# Editing a nanobody against a helix-turn-helix protein

The target is a helix-turn-helix domain-containing protein from Pseudonocardiaceae, possibly just one domain of it.

Target sequence: MTASVTTYGPDPTEPRVMLTVEAAAELLSISRTRMYGLIRNNEIDSVLLGRARRIPADALYEFTARLRAAARATHRPIEN

Starting nanobody, numbered sequentially rather than by an antibody scheme: QVQLQESGGGLVQAGGSLRLSCAASGNTFSDYMFGWYRQAPGKEREFVAGIVGIITDYADSVKGRFTISRDNAKNTVYLQMNSLKPEDTAVYYCAAIPMDSGTHYWGQGTQVTVSS

Predicted structure:
């Protein structure tokens, strides 16, 4: 079974790449259980497409951008 | 939680290369993103490179010269430093950053000295 990265959209002008929860977790190098925790805590957006939960690629990108911003902002751990 | 040990630092001439390693021990290596930072004497610690999964990010001053990578089987993060310049002289630190917080867990650092 290949990773389920597909383009969906009810918006015909904005194709979206969608990932399975498993594929998104692999890209972040985290467990599937940890990925579901992030979803449950609203830290990363997901959608239900029928019975299947999917992670839009832009939601994954935005999540990683927030992590990178946190890393770039923290440069003085001794001052905490 | 996670414990980090940097290695691979040393003295190198300008234009040379070094590879830094950051060995992680403890639970759940896969639950962290990792970054390399550096601090020159009298300066603030600055971001150098970060990695989450296969996604990498670099400070502008090192783009094209430094490469961050990870080996999950060895629980190790690397920083390949090429075309080194004297201004790269610093103590280099790795950090593990949990994905559900911005908390940095720091290693002890390894000295890199680039002579002209």
């Amino acid at each position: 079974m290949t990773a389920s990265v597909t383009t969906y959209g009810p918006d015909p002008t904005e194709p979206r790449v969608m990932l399975t929860v498993e594929a998104a977790a692999e890209l972040l190098s985290i467990s599937r259980t940890r990925m579901y925790g992030l979803i449950r805590n609203n830290e990363i957006d997901s959608v239900l497409l029928g019975r299947a939960r999917r992670i839009p690629a832009d939601a994954l990108y935005e999540f990683t951008a927030r992590l990178r911003a946190a890393a770039r902002a923290t440069h003085r751990p001794i001052e905490n | 939680q996670v414990q980090l040990q940097e290695s691979g630092g040393g003295l190198v001439q300008a234009g040379g290369s070094l590879r830094l390693s950051c060995a992680a021990s403890g639970n759940t290596f896969s639950d962290y993103m990792f970054g390399w930072y550096r601090q020159a004497p009298g300066k603030e610690r600055e971001f150098v490179a970060g990695i989450v999964g296969i996604i990498t990010d670099y400070a502008d001053s090192v783009k094209g010269r430094f490469t961050i990578s990870r080996d999950n089987a060895k629980n190790t993060v690397y920083l390949q430093m090429n075309s080194l310049k004297p201004e790269d002289t610093a103590v280099y630190y790795c950090a593990a950053i949990p994905m559900d917080s911005g908390t940095h867990y720091w290693g002890q650092g390894t000295q890199v000295t680039v002579s002209s």

All structures and outcomes here are computed rather than measured, so real binding may differ.

## 1. Positions 33, 101 and 104

With M to F at position 33, S to T at position 101 and H to S at position 104, the binder is predicted to hold the target far more firmly. In CDR1, M33 lies against target L67, whereas the broader F33 ring also reaches R68. In CDR3, T101 grazes target E43, and S104 gives up the histidine's contact with T74.

The pose shifts: binder framework residues Y37 and F47 engage target R68, while contacts with R72 disappear. No single edit can take the credit, and all three enter the parent sequence.

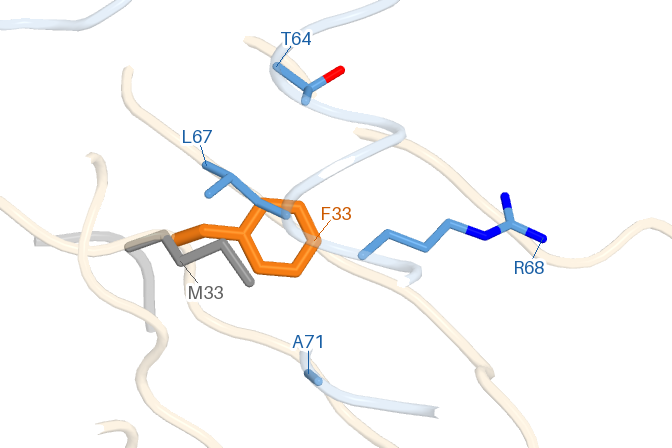
M to F at position 33 beside target T64, L67, R68 and A71, with the old side chain gray, the new one orange and target residues blue. The close-ups each come from a single predicted structure, whose polar contacts are dashed; the text goes by what most predictions agree on, which may be fewer bonds.

## 2. Positions 52, 57 and 104

Introducing V to S at position 52, D to L at position 57 and S to R at position 104 sharply lowers predicted affinity. In the parent's CDR2, V52 rests on target L28 and T64, and D57 forms a salt bridge with R68, while S104 has no steady partner. The variant has no reliable pose, plausibly because serine offers less nonpolar surface and leucine cannot pair with a charge. The parent sequence stays.

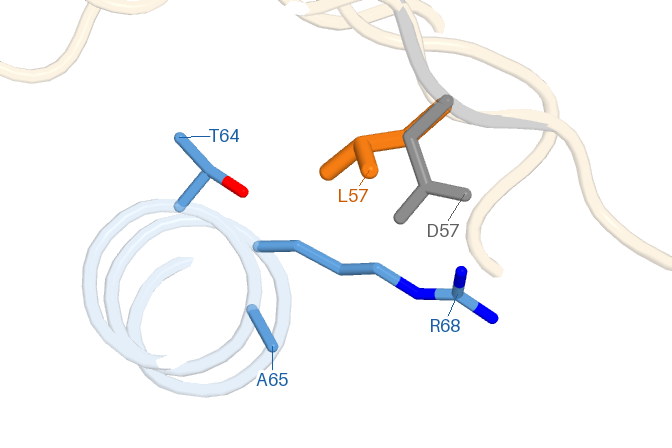
D to L at position 57, overlaid on the parent's pose, with target T64, A65 and R68.

## 3. Positions 53 and 54

The variant with G to N at position 53 and I to L at position 54 loses much of the parent's modelled binding strength. These CDR2 residues normally sit by target L27 to S29, with I54 touching L27 and hydrogen bonding to it backbone to backbone. The variant cannot be placed with confidence and is dropped. Glycine allows close approaches and unusual backbone angles, so replacing it may disturb that pairing.

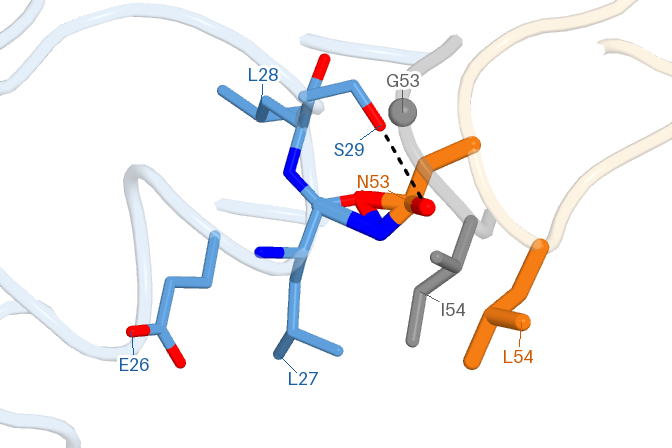
G to N at position 53 and I to L at position 54, with target E26 to S29.

## 4. Positions 31, 33 and 104

For predicted binding, D to W at position 31, F to Q at position 33 and S to H at position 104 are together harmful. Each makes contact: W31 lies on target R34, Q33 hydrogen bonds to the L67 backbone, and H104 to that of A71. However, the pose shifts, binder residues 33, 37 and 47 all let go of target R68, and V52 leaves L28. The new bonds apparently fail to repay these losses, and the parent sequence is kept.

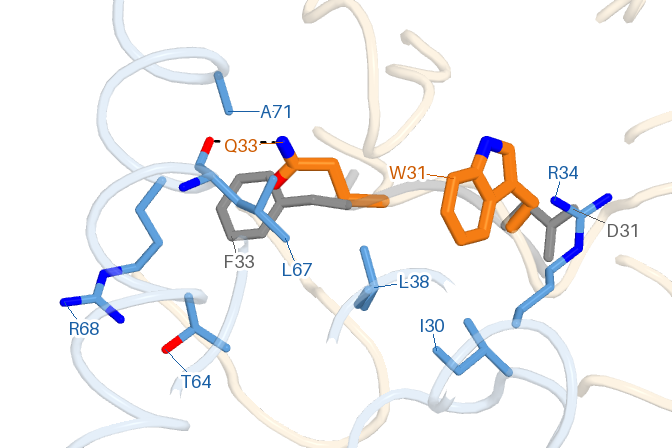
F to Q at position 33 and D to W at position 31, with target R34, L67 and R68.

## 5. Positions 30 and 97

With S to H at position 30 and I to N at position 97, the binder is expected to grip much less firmly. S30 only brushes target L28 to I30, but I97 in CDR3 covers the helical residues L67 and A71. No dependable pose emerges, perhaps because a polar amide suits that greasy patch poorly. Neither edit is retained.

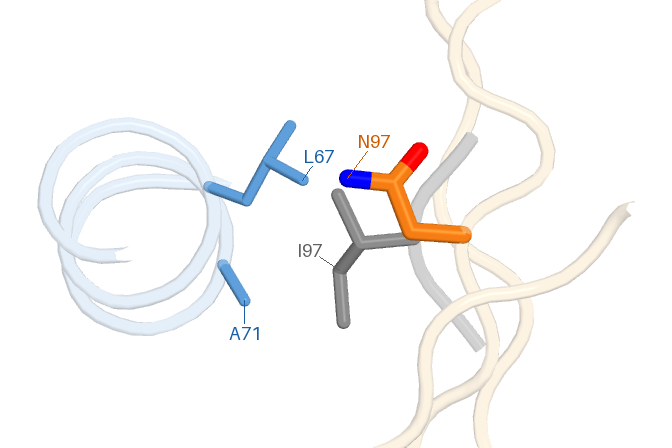
I to N at position 97, overlaid on the parent's pose, with target L67 and A71.

## 6. Positions 53 and 100

Introducing G to A at position 53 and D to T at position 100 greatly reduces computed affinity. Threonine cannot reproduce the salt bridge from D100 to target R34, and alanine adds a methyl group where G53 skims L27 to S29. Either could explain why the variant finds no convincing pose. The parent sequence stands.

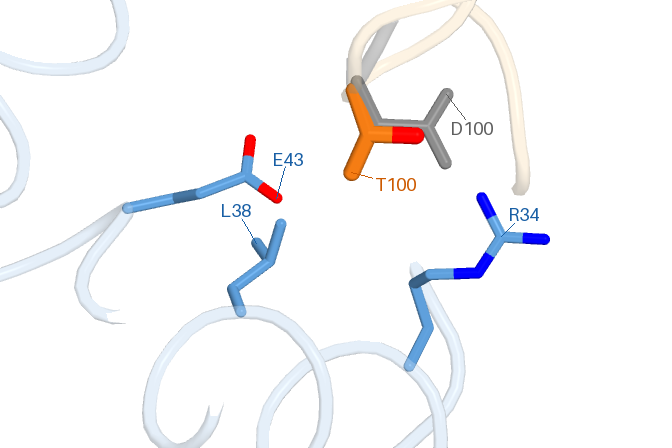
D to T at position 100, with target R34, L38 and E43.

## 7. Positions 53 and 59

The interaction made with G to M at position 53 and A to D at position 59 is predicted to be far weaker than the parent's, and its geometry is uncertain. Binder A59 has no steady target contact, so suspicion falls on the added bulk at position 53, though an indirect effect of D59 remains possible. Both edits are discarded.

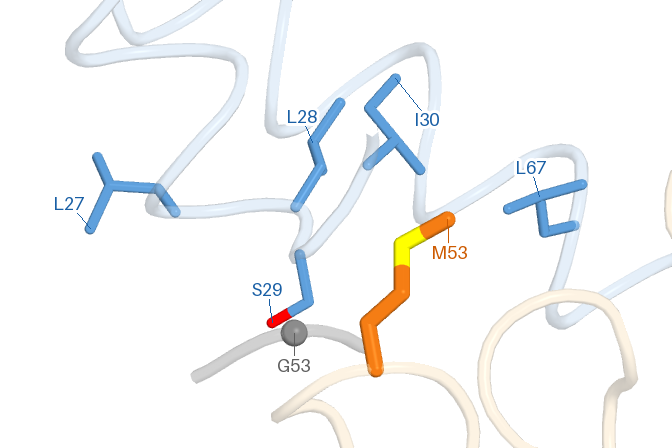
G to M at position 53, with target L27 to I30 and L67.

## 8. Positions 33, 53 and 54

For modelled binding, F to W at position 33, G to N at position 53 and I to F at position 54 prove very damaging. They enlarge the residue against target L67 and R68 and both residues beside L27. Crowding is a reasonable guess, but there is no trustworthy pose to check. The parent sequence is unchanged.

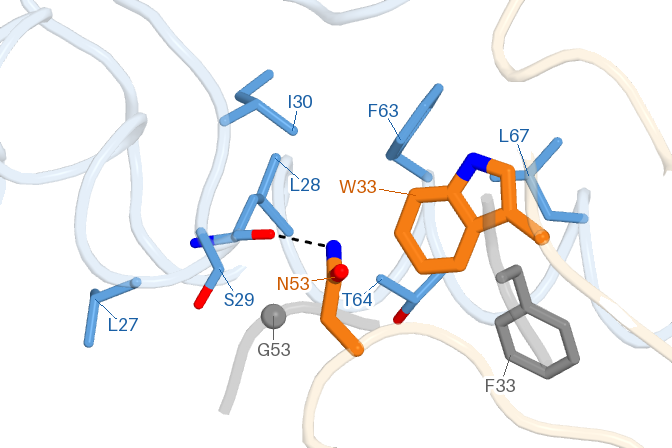
G to N at position 53 and F to W at position 33, with target L27 to I30, F63 and L67.

## 9. Positions 57 and 97

With D to E at position 57 and I to V at position 97, the binder is predicted to hold the target more firmly. E57 preserves the salt bridge to target R68 and, being longer, also hydrogen bonds to T64. The smaller V97 still covers L67 and A71. Elsewhere, binder T101 gains hydrogen bonds to target E43, while I55 leaves Y61. Keeping the chemistry while adjusting the reach seems to help, and both edits join the parent sequence.

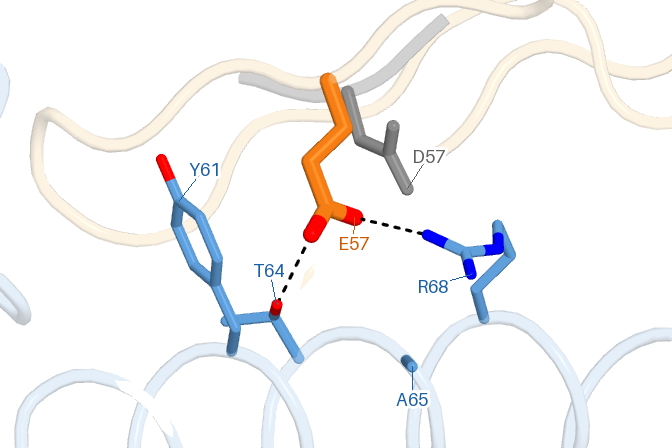
D to E at position 57, with target Y61, T64, A65 and R68.

## 10. Positions 31, 33 and 54

Introducing D to E at position 31, F to L at position 33 and I to R at position 54 cuts expected affinity steeply. In this parent, D31 pairs with target R34, F33 lies on L67 and R68, and I54 meets L27. Putting a charge against that leucine may be costly, but the variant lacks a credible pose and the cause is unresolved. It is set aside.

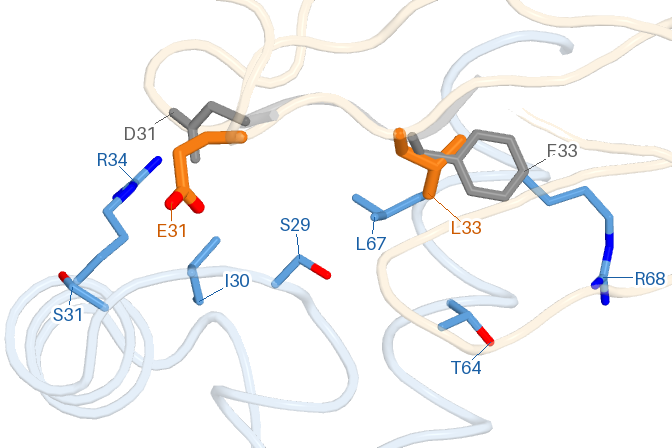
F to L at position 33 and D to E at position 31, overlaid on the parent's pose, with target R34, L67 and R68.

## 11. Positions 31, 55 and 104

The variant with D to E at position 31, I to L at position 55 and S to Y at position 104 falls far below the parent in predicted strength. Yet E31 keeps the salt bridge to target R34, L55 still touches L27 and L60, and Y104 spreads over A70, A71 and T74. Binder T101 does lose its hydrogen bonds to E43, but the contacts hardly explain so large a drop. The parent sequence remains.

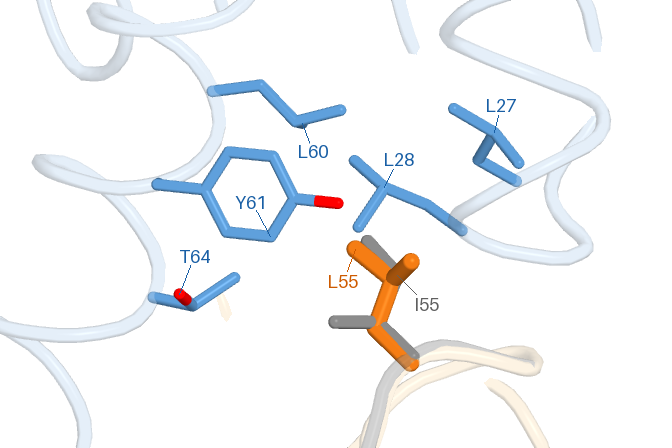
I to L at position 55, with target L27, L28, L60, Y61 and T64.

## 12. Positions 54 and 104

For computed binding, I to N at position 54 and S to Q at position 104 are strongly detrimental, leaving no well-defined pose. S104 only grazes target A71, so losing the nonpolar contact between I54 and L27 is the likelier cause. Neither edit is carried forward.

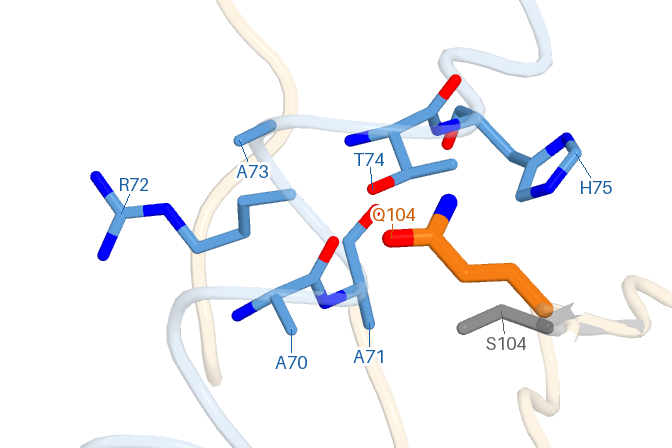
S to Q at position 104, overlaid on the parent's pose, with target A70 to H75.

## 13. Positions 53 and 54

With G to A at position 53 and I to Y at position 54, the modelled hold on the target is much weaker, and the placement is unreliable. Both side chains grow where CDR2 meets the backbone of target L27, again suggesting a need for a precise fit. The parent keeps G53 and I54.

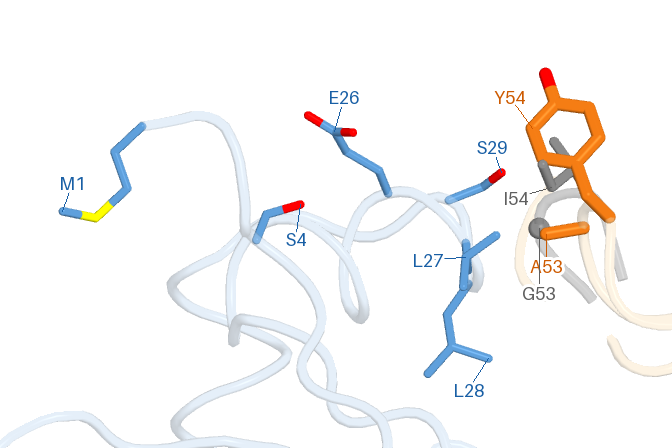
I to Y at position 54 and G to A at position 53, with target E26 to S29.

## 14. Positions 53 and 97

Introducing G to H at position 53 and V to H at position 97 lowers predicted affinity drastically, and no clear pose survives. One polar ring replaces the glycine by target L27 to S29, and another replaces the valine on L67 and A71. Either may fit badly, and the variant is dropped.

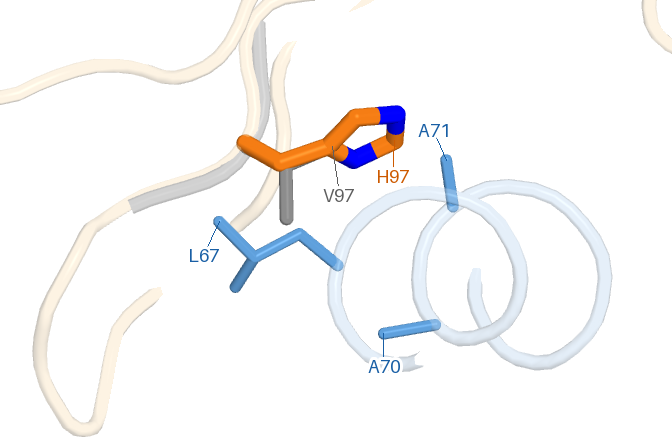
V to H at position 97, overlaid on the parent's pose, with target L67, A70 and A71.

## 15. Positions 30 and 33

The interaction made with S to N at position 30 and F to R at position 33 gains predicted strength over the parent. N30, like serine, barely reaches the target. R33 gives up the ring's contact with R68 but lies along F63 and L67 and hydrogen bonds to the F63 backbone. Arginine's long stem and polar tip may suit this spot, despite the like charge of target R66 nearby.

The pose shifts too. Binder Y37 moves its hydrogen bond from the R68 backbone to that of L67, F47 gains L67, I55 leaves L27, and E57 loses its bond to T64. Both edits enter the parent sequence, their separate effects unknown.

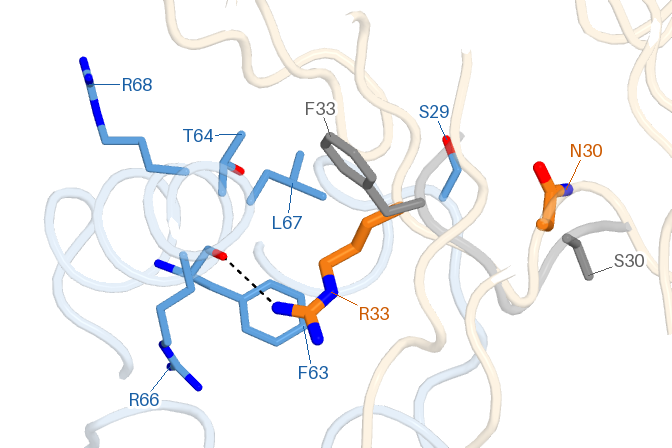
F to R at position 33 and S to N at position 30, with target S29, F63, R66 and L67.

## 16. Positions 33 and 52

For expected binding, R to I at position 33 and V to I at position 52 carry a heavy cost. I33 still touches target F63 and L67, but its side chain cannot make the hydrogen bond. I52 trades L28 for L67, while binder I55 loses Y61 and E57 loses A65. These losses seem to outweigh removing the charge near R66, so the parent sequence is kept.

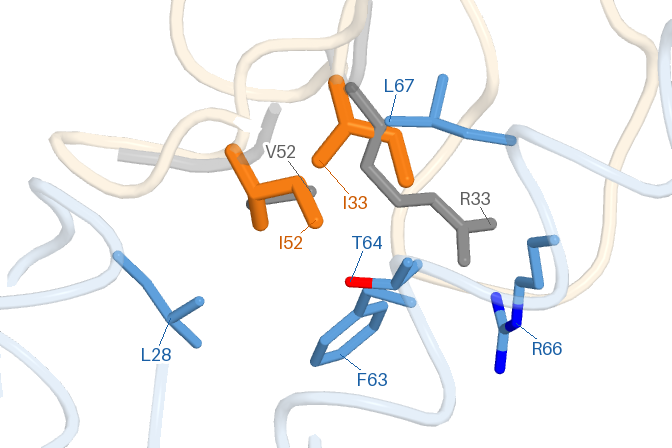
V to I at position 52 and R to I at position 33, with target L28, F63, T64, R66 and L67.

## What the target wants from a binder

Variant 15 is the best overall, with a confidently modelled interface and far stronger predicted binding than the start. It carries N30, R33, E57, V97, T101 and S104.

Final sequence: QVQLQESGGGLVQAGGSLRLSCAASGNTFNDYRFGWYRQAPGKEREFVAGIVGIITEYADSVKGRFTISRDNAKNTVYLQMNSLKPEDTAVYYCAAVPMDTGTSYWGQGTQVTVSS

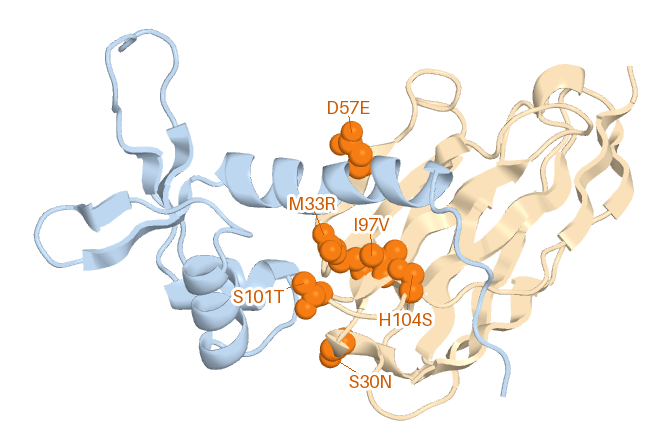
The final complex, with the target pale blue, the binder pale orange and side chains that differ from the start as orange spheres.

The predictions favor covering the target's helical face from L60 to A71, together with L27 and L28. Binder V52, I55, V97 and M99 supply aliphatic surface, supported by framework aromatics Y37, F47 and W106. Position 33 does best in a design with arginine, which combines packing with a hydrogen bond to the F63 backbone. Acidic side chains suit the target's arginines: E57 meets R68, and D31 meets R34, as D100 does in an earlier parent.

The predictions also favor leaving G53 and I54 intact beside target L27, since every variant altering either loses its pose, although none changes just one residue. They argue against polar replacements at 52 and 97, removing the acids at 57 and 100, and enlarging S104 merely to add contacts.